The target is an anti-sigma factor antagonist from an unclassified Streptomyces.

Target sequence: MDITTTAGPGPGHAVMKLAGELDISTVGDIRAALAAAVTAYRQVVIDLGDLSFCDCSGIGALVAAKNSAARRGTHLTVRNIPDHLARLLHITGTPLPATPGTSLTIGGAAHHFPQGTAA

Starting nanobody, numbered sequentially along the chain: QVQLQESGGGLVQAGGSLRLSCAASGRTSSIIQIGWFRQAPGKEREFVTAIGWKIRYRNYADSVKGRFTISRDNAKNTAYLQMNSLKPEDTAVYYCAGNTSGLSPFEEDFDYWGQGTQVTVSS

Computed backbone of the complex, before any changes:
């Protein structure tokens, strides 16, 4: 698992790219990096384009980051969701935030996105 | 308890390259990340890049993205900053810094600092 953050474009903005496998063996490092980004920046984009695998522990980390961002007033969004993760999110009823979300469920049935997105 | 020593600074023409090294000694097991900061004449010190010491984590300032690459060699307790496509605005004293508390781009969270190495990019 490789985690690369780039500050910008613009002040308080960062893009965090996650490459490789997001699972129980890597989730601790991912949680630490997400917490740091949410603390340091006002807007965080998580790029999942090179994510080769994600399980429920990985979804939990992303949801925790979203909840932490909401508490701090940080705008957190996700882009380039790979097909395998999209299928897992559908099965678990867990929407990933494309905008500042007000609802997100782990292991539940709630499925909520703001209106039609072009991710 | 951690000592950091920079090397590799110097004078280079615009468009050129330099590689800086940051050798860590002492209680290096306490390091969470190594960062590079720079201070140009008349400017405040600014974050350039950082690397996780034990995890595969990198952070780049937007102004250096795509031109600078940070790496590390665990066997030598050394972090490296490869600077390519250098510009006159990259002229600064470059500082290596160690953070033992967590991951952060903010200089106030870095506990240990090297003495700095001058990088001068001529036009």
């Amino acid at each position: 698992m490789d985690i690369t953050t780039t500050a910008g474009p613009g002040p308080g903005h960062a893009v965090m790219k996650l490459a490789g496998e997001l699972d129980i063996s890597t989730v601790g490092d991912i949680r630490a990096a997400l917490a740091a980004a949410v603390t340091a920046y006002r807007q965080v984009v998580i790029d999942l384009g090179d994510l080769s695998f994600c399980d429920c522990s990985g979804i939990g980390a992303l949801v925790a980051a979203k909840n932490s961002a909401a508490r701090r007033g940080t705008h957190l969004t996700v882009r380039n969701i790979p097909d395998h993760l999209a299928r897992l999110l559908h099965i678990t009823g867990t929407p990933l935030p494309a905008t500042p979300g007000t609802s997100l469920t782990i292991g539940g049935a709630a499925h909520h996105f703001p209106q039609g997105t072009a991710a | 308890q951690v000592q950091l020593q920079e090397s590799g600074g110097g004078l280079v023409q615009a468009g050129g390259s330099l590689r800086l090294s940051c050798a860590a000694s002492g209680r290096t097991s306490s390091i969470i990340q190594i960062g590079w900061f720079r201070q140009a004449p008349g400017k405040e010190r600014e974050f350039v890049t950082a690397i996780g010491w034990k995890i595969r984590y990198r952070n780049y300032a937007d102004s250096v993205k795509g031109r600078f690459t940070i790496s590390r060699d665990n066997a030598k307790n050394t972090a490296y900053l490869q600077m390519n496509s250098l510009k006159p605005e990259d002229t600064a004293v470059y500082y290596c810094a160690g953070n033992t508390s967590g991951l952060s781009p903010f200089e106030e969270d870095f506990d240990y600092w090297g003495q700095g190495t001058q990088v001068t990019v001529s036009s």

All structures and binding effects here are computed predictions, and none has been measured.

## Trial 1: I55S and R56D

Each trial modifies the template, the best design so far. In the binder's CDR2, Ile55 rests against target Asp29. Arg56 touches target Met1, forms a salt bridge with Asp2 and makes a backbone hydrogen bond with Ile3. In the prediction, I55S with R56D seems to hurt binding badly, and no reliable binding mode emerges. Placing a negative charge beside Asp2 is a plausible cause, although the smaller serine may contribute.

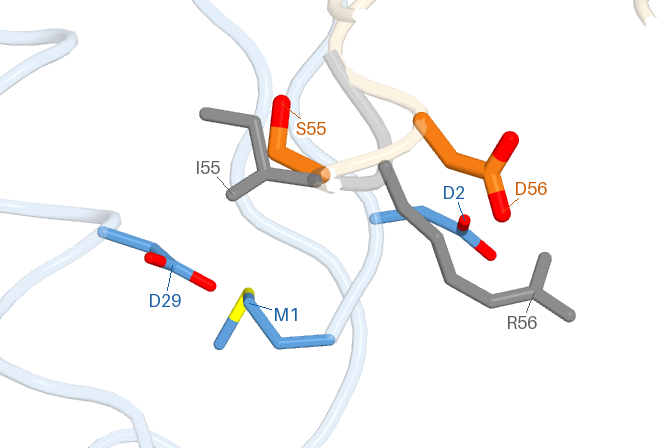
I55S and R56D on the template's pose near target Met1, Asp2 and Asp29, with old side chains gray, new ones orange and target residues blue. Each close-up shows one of several predicted models, with close polar atoms joined by dashes; the discussion ignores those that don't recur across predictions.

## Trial 2: F110Y

Binder Phe110, in CDR3, has no lasting contact with the target. The predicted outcome of F110Y is an improvement, and the variant becomes the template. Tyr110 also stays off the target, but binder Leu103 now reaches target Ala36. The added hydroxyl may act indirectly, by adjusting how the loop sits.

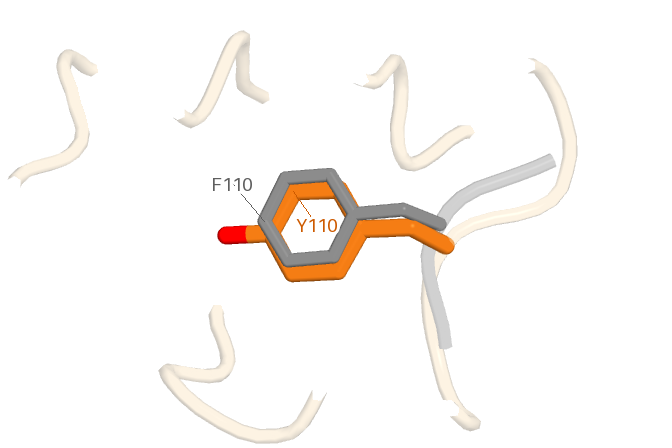
F110Y, with no target residue close enough to draw.

## Trial 3: I55V and P105T

Binder Ile55 contacts target Asp29, while Pro105 in CDR3 lies against target Ala40 and Tyr41. The computed effect of I55V with P105T is a large reduction in binding, with no dependable placement on the target. Valine shortens one side chain, and threonine gives up proline's backbone constraint. Either could matter.

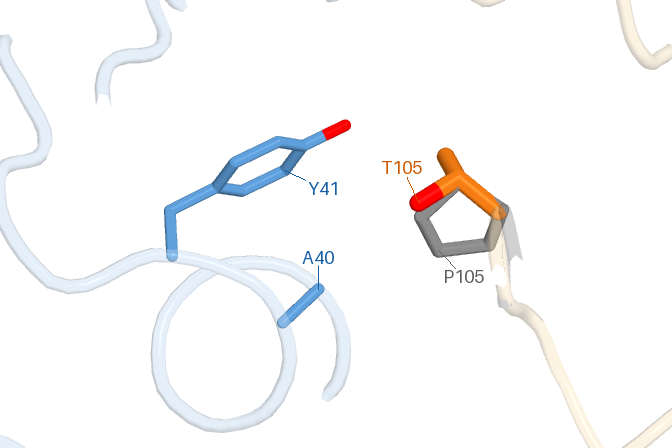
P105T on the template's pose, beside target Ala40 and Tyr41.

## Trial 4: R56L and R58W

Binder Arg56 and Arg58 pair with target Asp2. Their backbones hydrogen-bond to the target's N-terminal strand, Arg56 at Ile3 and Arg58 at Ile3 and Thr5. The R56L and R58W variant is predicted to bind far more weakly than the template, and its position is uncertain. Leucine and tryptophan can still make backbone hydrogen bonds, so the likelier problem is the loss of positive charge around Asp2.

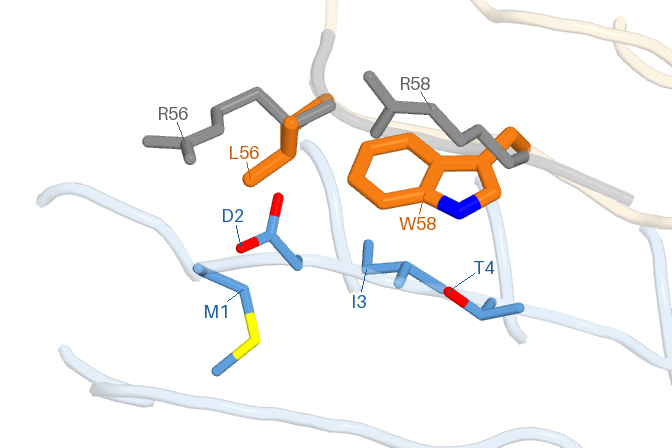
R56L and R58W on the template's pose, facing target Met1, Asp2, Ile3 and Thr4.

## Trial 5: I55D and R56K

These replacements alter binder Ile55, next to target Asp29, and Arg56, the partner of target Asp2. Predicted binding is sharply down against the template, and no convincing complex forms. Asp55 may be repelled by Asp29. Lysine keeps the charge at position 56, but lacks arginine's flat guanidinium group, which fits a carboxylate particularly well.

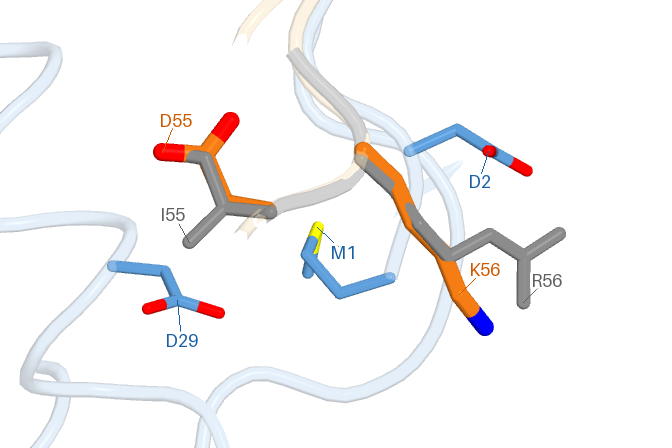
I55D and R56K on the template's pose, near target Met1, Asp2 and Asp29.

## Trial 6: R56K and Y57L

R56K now accompanies Y57L. Binder Arg56 engages target Met1, Asp2 and Ile3, while Tyr57 touches both Ile3 on the target's strand and Ala33 on its helix. Set against the template, the variant is expected to bind much more weakly, and its docking is unresolved. Leucine may be too short to span strand and helix, though the lysine could equally be responsible.

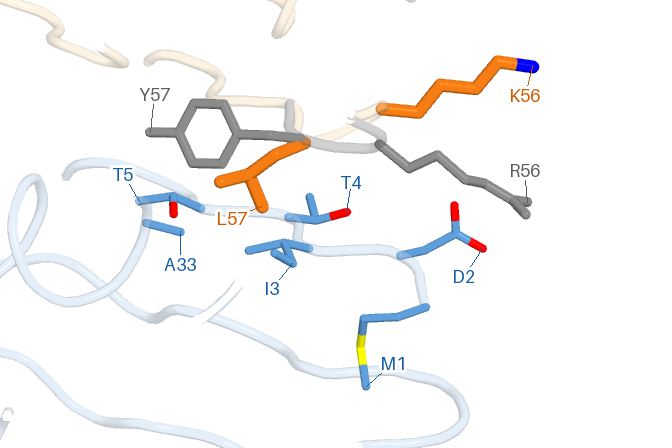
R56K and Y57L on the template's pose, with target Met1 through Thr5 and Ala33.

## Trial 7: P105I

Binder Pro105, which sits against target Ala40 and Tyr41, is replaced on its own. P105I seems very harmful to predicted binding, leaving no trustworthy pose. Isoleucine is nonpolar too, so hydrophobicity alone appears insufficient. Proline's compact ring or its hold on the loop backbone probably matters, which would also fit the result with threonine in trial 3.

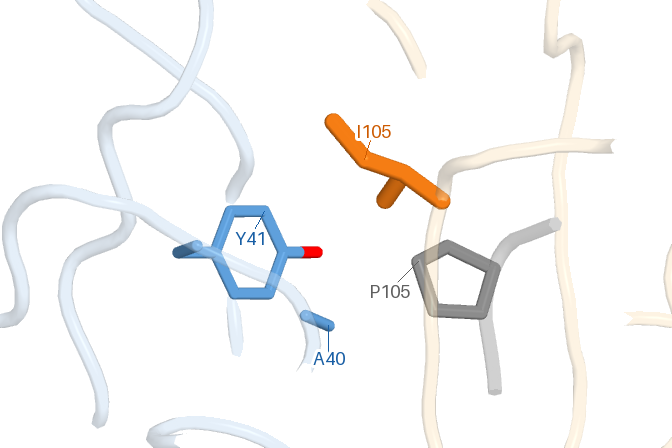
P105I beside target Ala40 and Tyr41.

## Trial 8: I55L and R56P

Binder Ile55, on target Asp29, becomes its isomer leucine. Arg56, which bonds to target Asp2 and Ile3, becomes proline. The modelled outcome is a large loss of engagement, without a settled binding mode. Proline has neither a charge nor a backbone NH, so it could disrupt both the salt bridge and the strand pairing. The leucine's share is unknown.

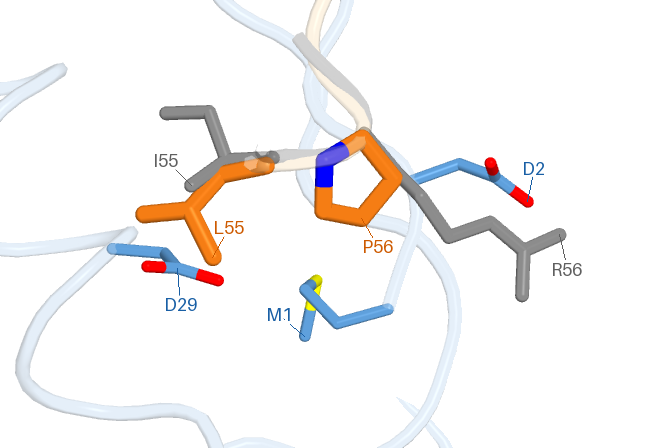
I55L and R56P on the template's pose, near target Met1, Asp2 and Asp29.

## Trial 9: S101K and F106L

In the binder's CDR3, Ser101 makes no persistent target contact and Phe106 leans on target Ala40. The predicted effect of S101K with F106L is improved binding, and both are carried forward. Neither new residue holds a steady contact. Binder Asp62 picks up target Gly8, while Leu103 loses target Ala36. These shifts do not explain the gain, but an aromatic ring at position 106 appears dispensable.

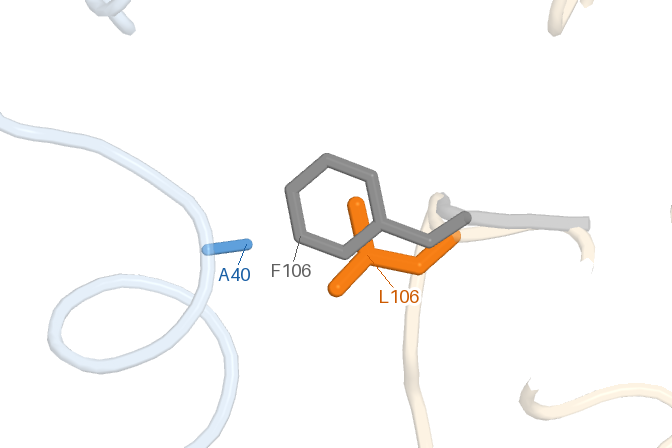
F106L near target Ala40.

## Trial 10: Q33L

Binder Gln33, in CDR1, does not touch the target consistently. The Q33L variant's computed binding is far weaker than the template's, and it cannot be placed with confidence. No direct contact accounts for this. Glutamine's polar amide may support the binding loops from within the nanobody.

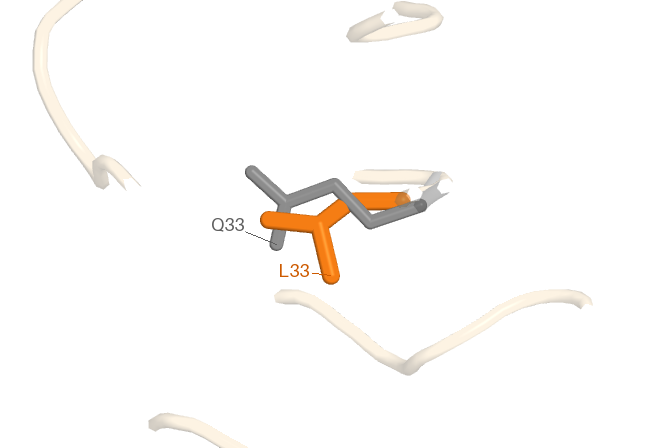
Q33L on the template's pose, with no target residue close enough to draw.

## Trial 11: I31L and N99Q

Neither binder Ile31 in CDR1 nor Asn99 in CDR3 has a stable target contact. With I31L and N99Q, predicted binding is up, and this variant becomes the template. The new residues also stay clear of the target, but binder Leu106 now settles against target Ala40. A small loop adjustment is plausible, though it cannot be assigned to either replacement.

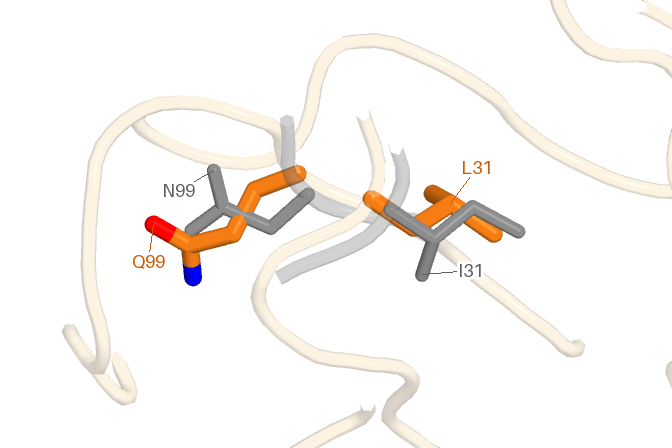
I31L and N99Q, with no target residue close enough to draw.

## Trial 12: Y57D and L103D

Binder Tyr57 covers target Ile3 and Ala33, and Leu103 covers target Ala32 and Ala33. Compared with the template, the Y57D and L103D variant is predicted to bind much more weakly, with no credible docking. Both replacements bring a carboxylate to a nonpolar patch. Burying it there would probably cost hydration with no compensating charge partner.

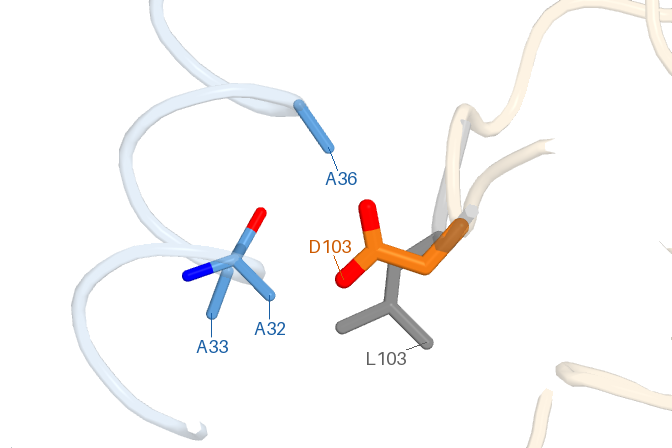
L103D on the template's pose, facing target Ala32, Ala33 and Ala36.

## Trial 13: I32T and T100V

Binder Ile32 in CDR1 and Thr100 in CDR3 both lack steady contact with the target. I32T with T100V seems to matter little for predicted binding, so the template stays. Neither new side chain engages the target, and binder Leu106 loses its contact with target Ala40. That contact may therefore contribute little.

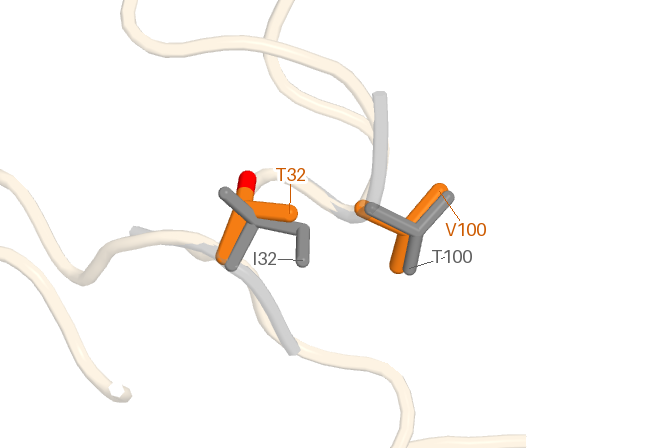
I32T and T100V, with no target residue close enough to draw.

## Trial 14: I55V and R56Y

Binder Ile55 touches target Asp29, and Arg56 holds target Asp2 by a salt bridge and Ile3 through the backbone. The predicted outcome of I55V with R56Y is a large loss. The pose shifts, yet Val55 still meets Asp29, and Tyr56 keeps contact with Asp2 and the backbone bond to Ile3. The salt bridge is gone, which suggests that packing cannot substitute for it, although the valine may share the blame.

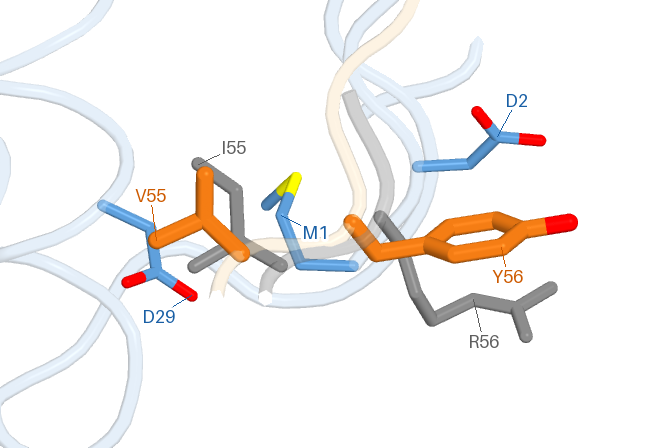
I55V and R56Y near target Met1, Asp2 and Asp29.

## Trial 15: Y57L and R58K

Binder Tyr57 bridges target Ile3 and Ala33. In this template, Arg58 contributes backbone hydrogen bonds to target Ile3 and Thr5, without a steady salt bridge. The modelled effect of Y57L with R58K is a steep reduction in binding, and no reliable complex results. Lysine retains the charge and could make the same backbone bonds, so suspicion falls on losing the aromatic ring, as in trials 6 and 12. None of these trials isolates it.

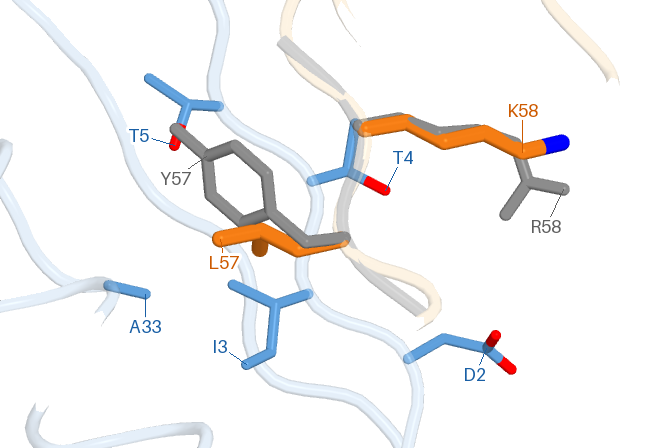
Y57L and R58K on the template's pose, with target Asp2 through Thr5 and Ala33.

## Trial 16: I32T

Binder Ile32, which has no regular target contact, now becomes threonine on its own. The variant's predicted binding is on par with the template's, and it is not adopted. Thr32 stays off the target, and binder Leu106 again leaves target Ala40. Position 32 apparently tolerates a smaller, more polar residue.

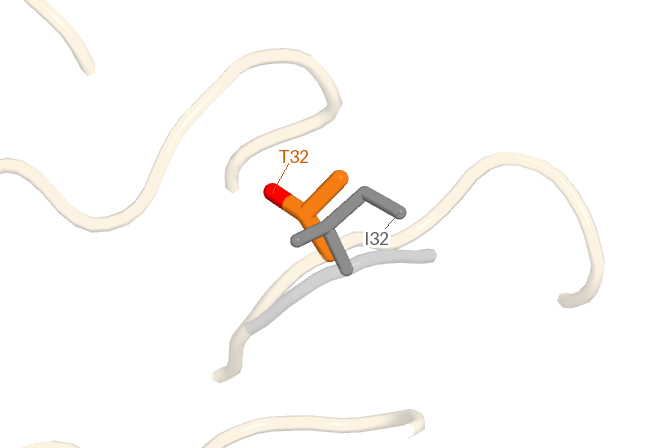
I32T, with no target residue close enough to draw.

## Trial 17: R58G and N59D

Binder Arg58 pairs its backbone with target Ile3 and Thr5. Asn59 rests on target Thr5 and hydrogen-bonds to Tyr41. With R58G and N59D, predicted binding is far down, and no definite pose is found. Glycine may loosen the paired strand, while aspartate adds a negative charge and removes asparagine's side-chain hydrogen-bond donor.

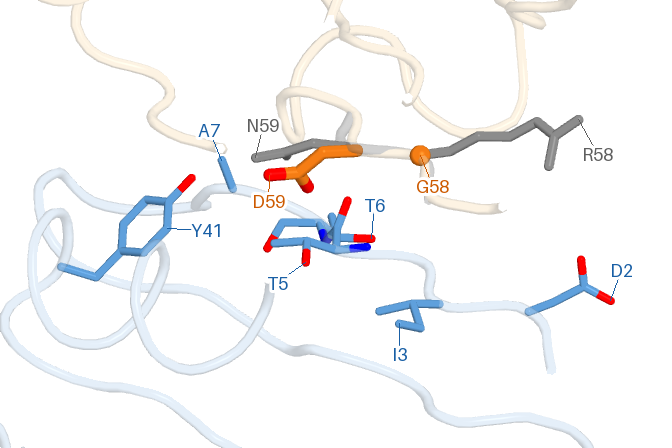
R58G and N59D on the template's pose, with target Asp2, Ile3, Thr5, Thr6, Ala7 and Tyr41.

## The final design

The best design is the template from trial 11, carrying I31L, N99Q, S101K, F106L and F110Y. It has a confidently modelled interface and is predicted to bind far better than the starting nanobody.

Final sequence: QVQLQESGGGLVQAGGSLRLSCAASGRTSSLIQIGWFRQAPGKEREFVTAIGWKIRYRNYADSVKGRFTISRDNAKNTAYLQMNSLKPEDTAVYYCAGQTKGLSPLEEDYDYWGQGTQVTVSS

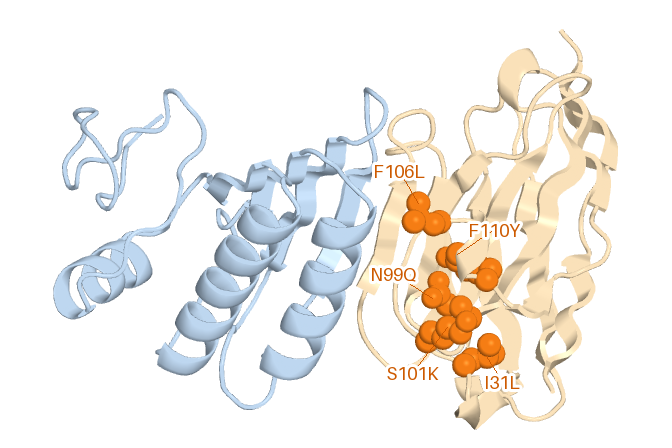
The final complex, with the target pale blue, the binder pale orange and side chains that differ from the start as orange spheres.

The predictions favor a binder that pairs with the target's N-terminal strand. Binder Arg56, Arg58 and Tyr60 make backbone hydrogen bonds along target Ile3, Thr5 and Ala7. Framework residue Asp62 continues the pairing at Ala7 and touches Thr6, Gly8 and Pro9, while Lys65 rests on Thr6. These framework positions are untested.

In CDR2, the predictions favor isoleucine at 55 against target Asp29, arginine at 56 for Asp2, and tyrosine at 57 across Ile3 and Ala33. They also favor keeping Arg58, and Asn59 for its hydrogen bond to target Tyr41. Because these positions change only in pairs, their individual needs remain inferences.

The target's alanine-rich helix appears to want nonpolar partners: binder Leu103 on Ala32 and Ala33, and especially Pro105 on Ala40 and Tyr41. Leucine suffices at binder position 106.

The predictions argue against acidic residues facing target Asp2, Asp29 or the alanine patch, and against glycine or proline in the paired strand. They also favor retaining binder Gln33, despite its lack of steady contact. The predicted gains all come from CDR1 and CDR3 replacements at or beyond the edge of the interface, with the central contacts preserved.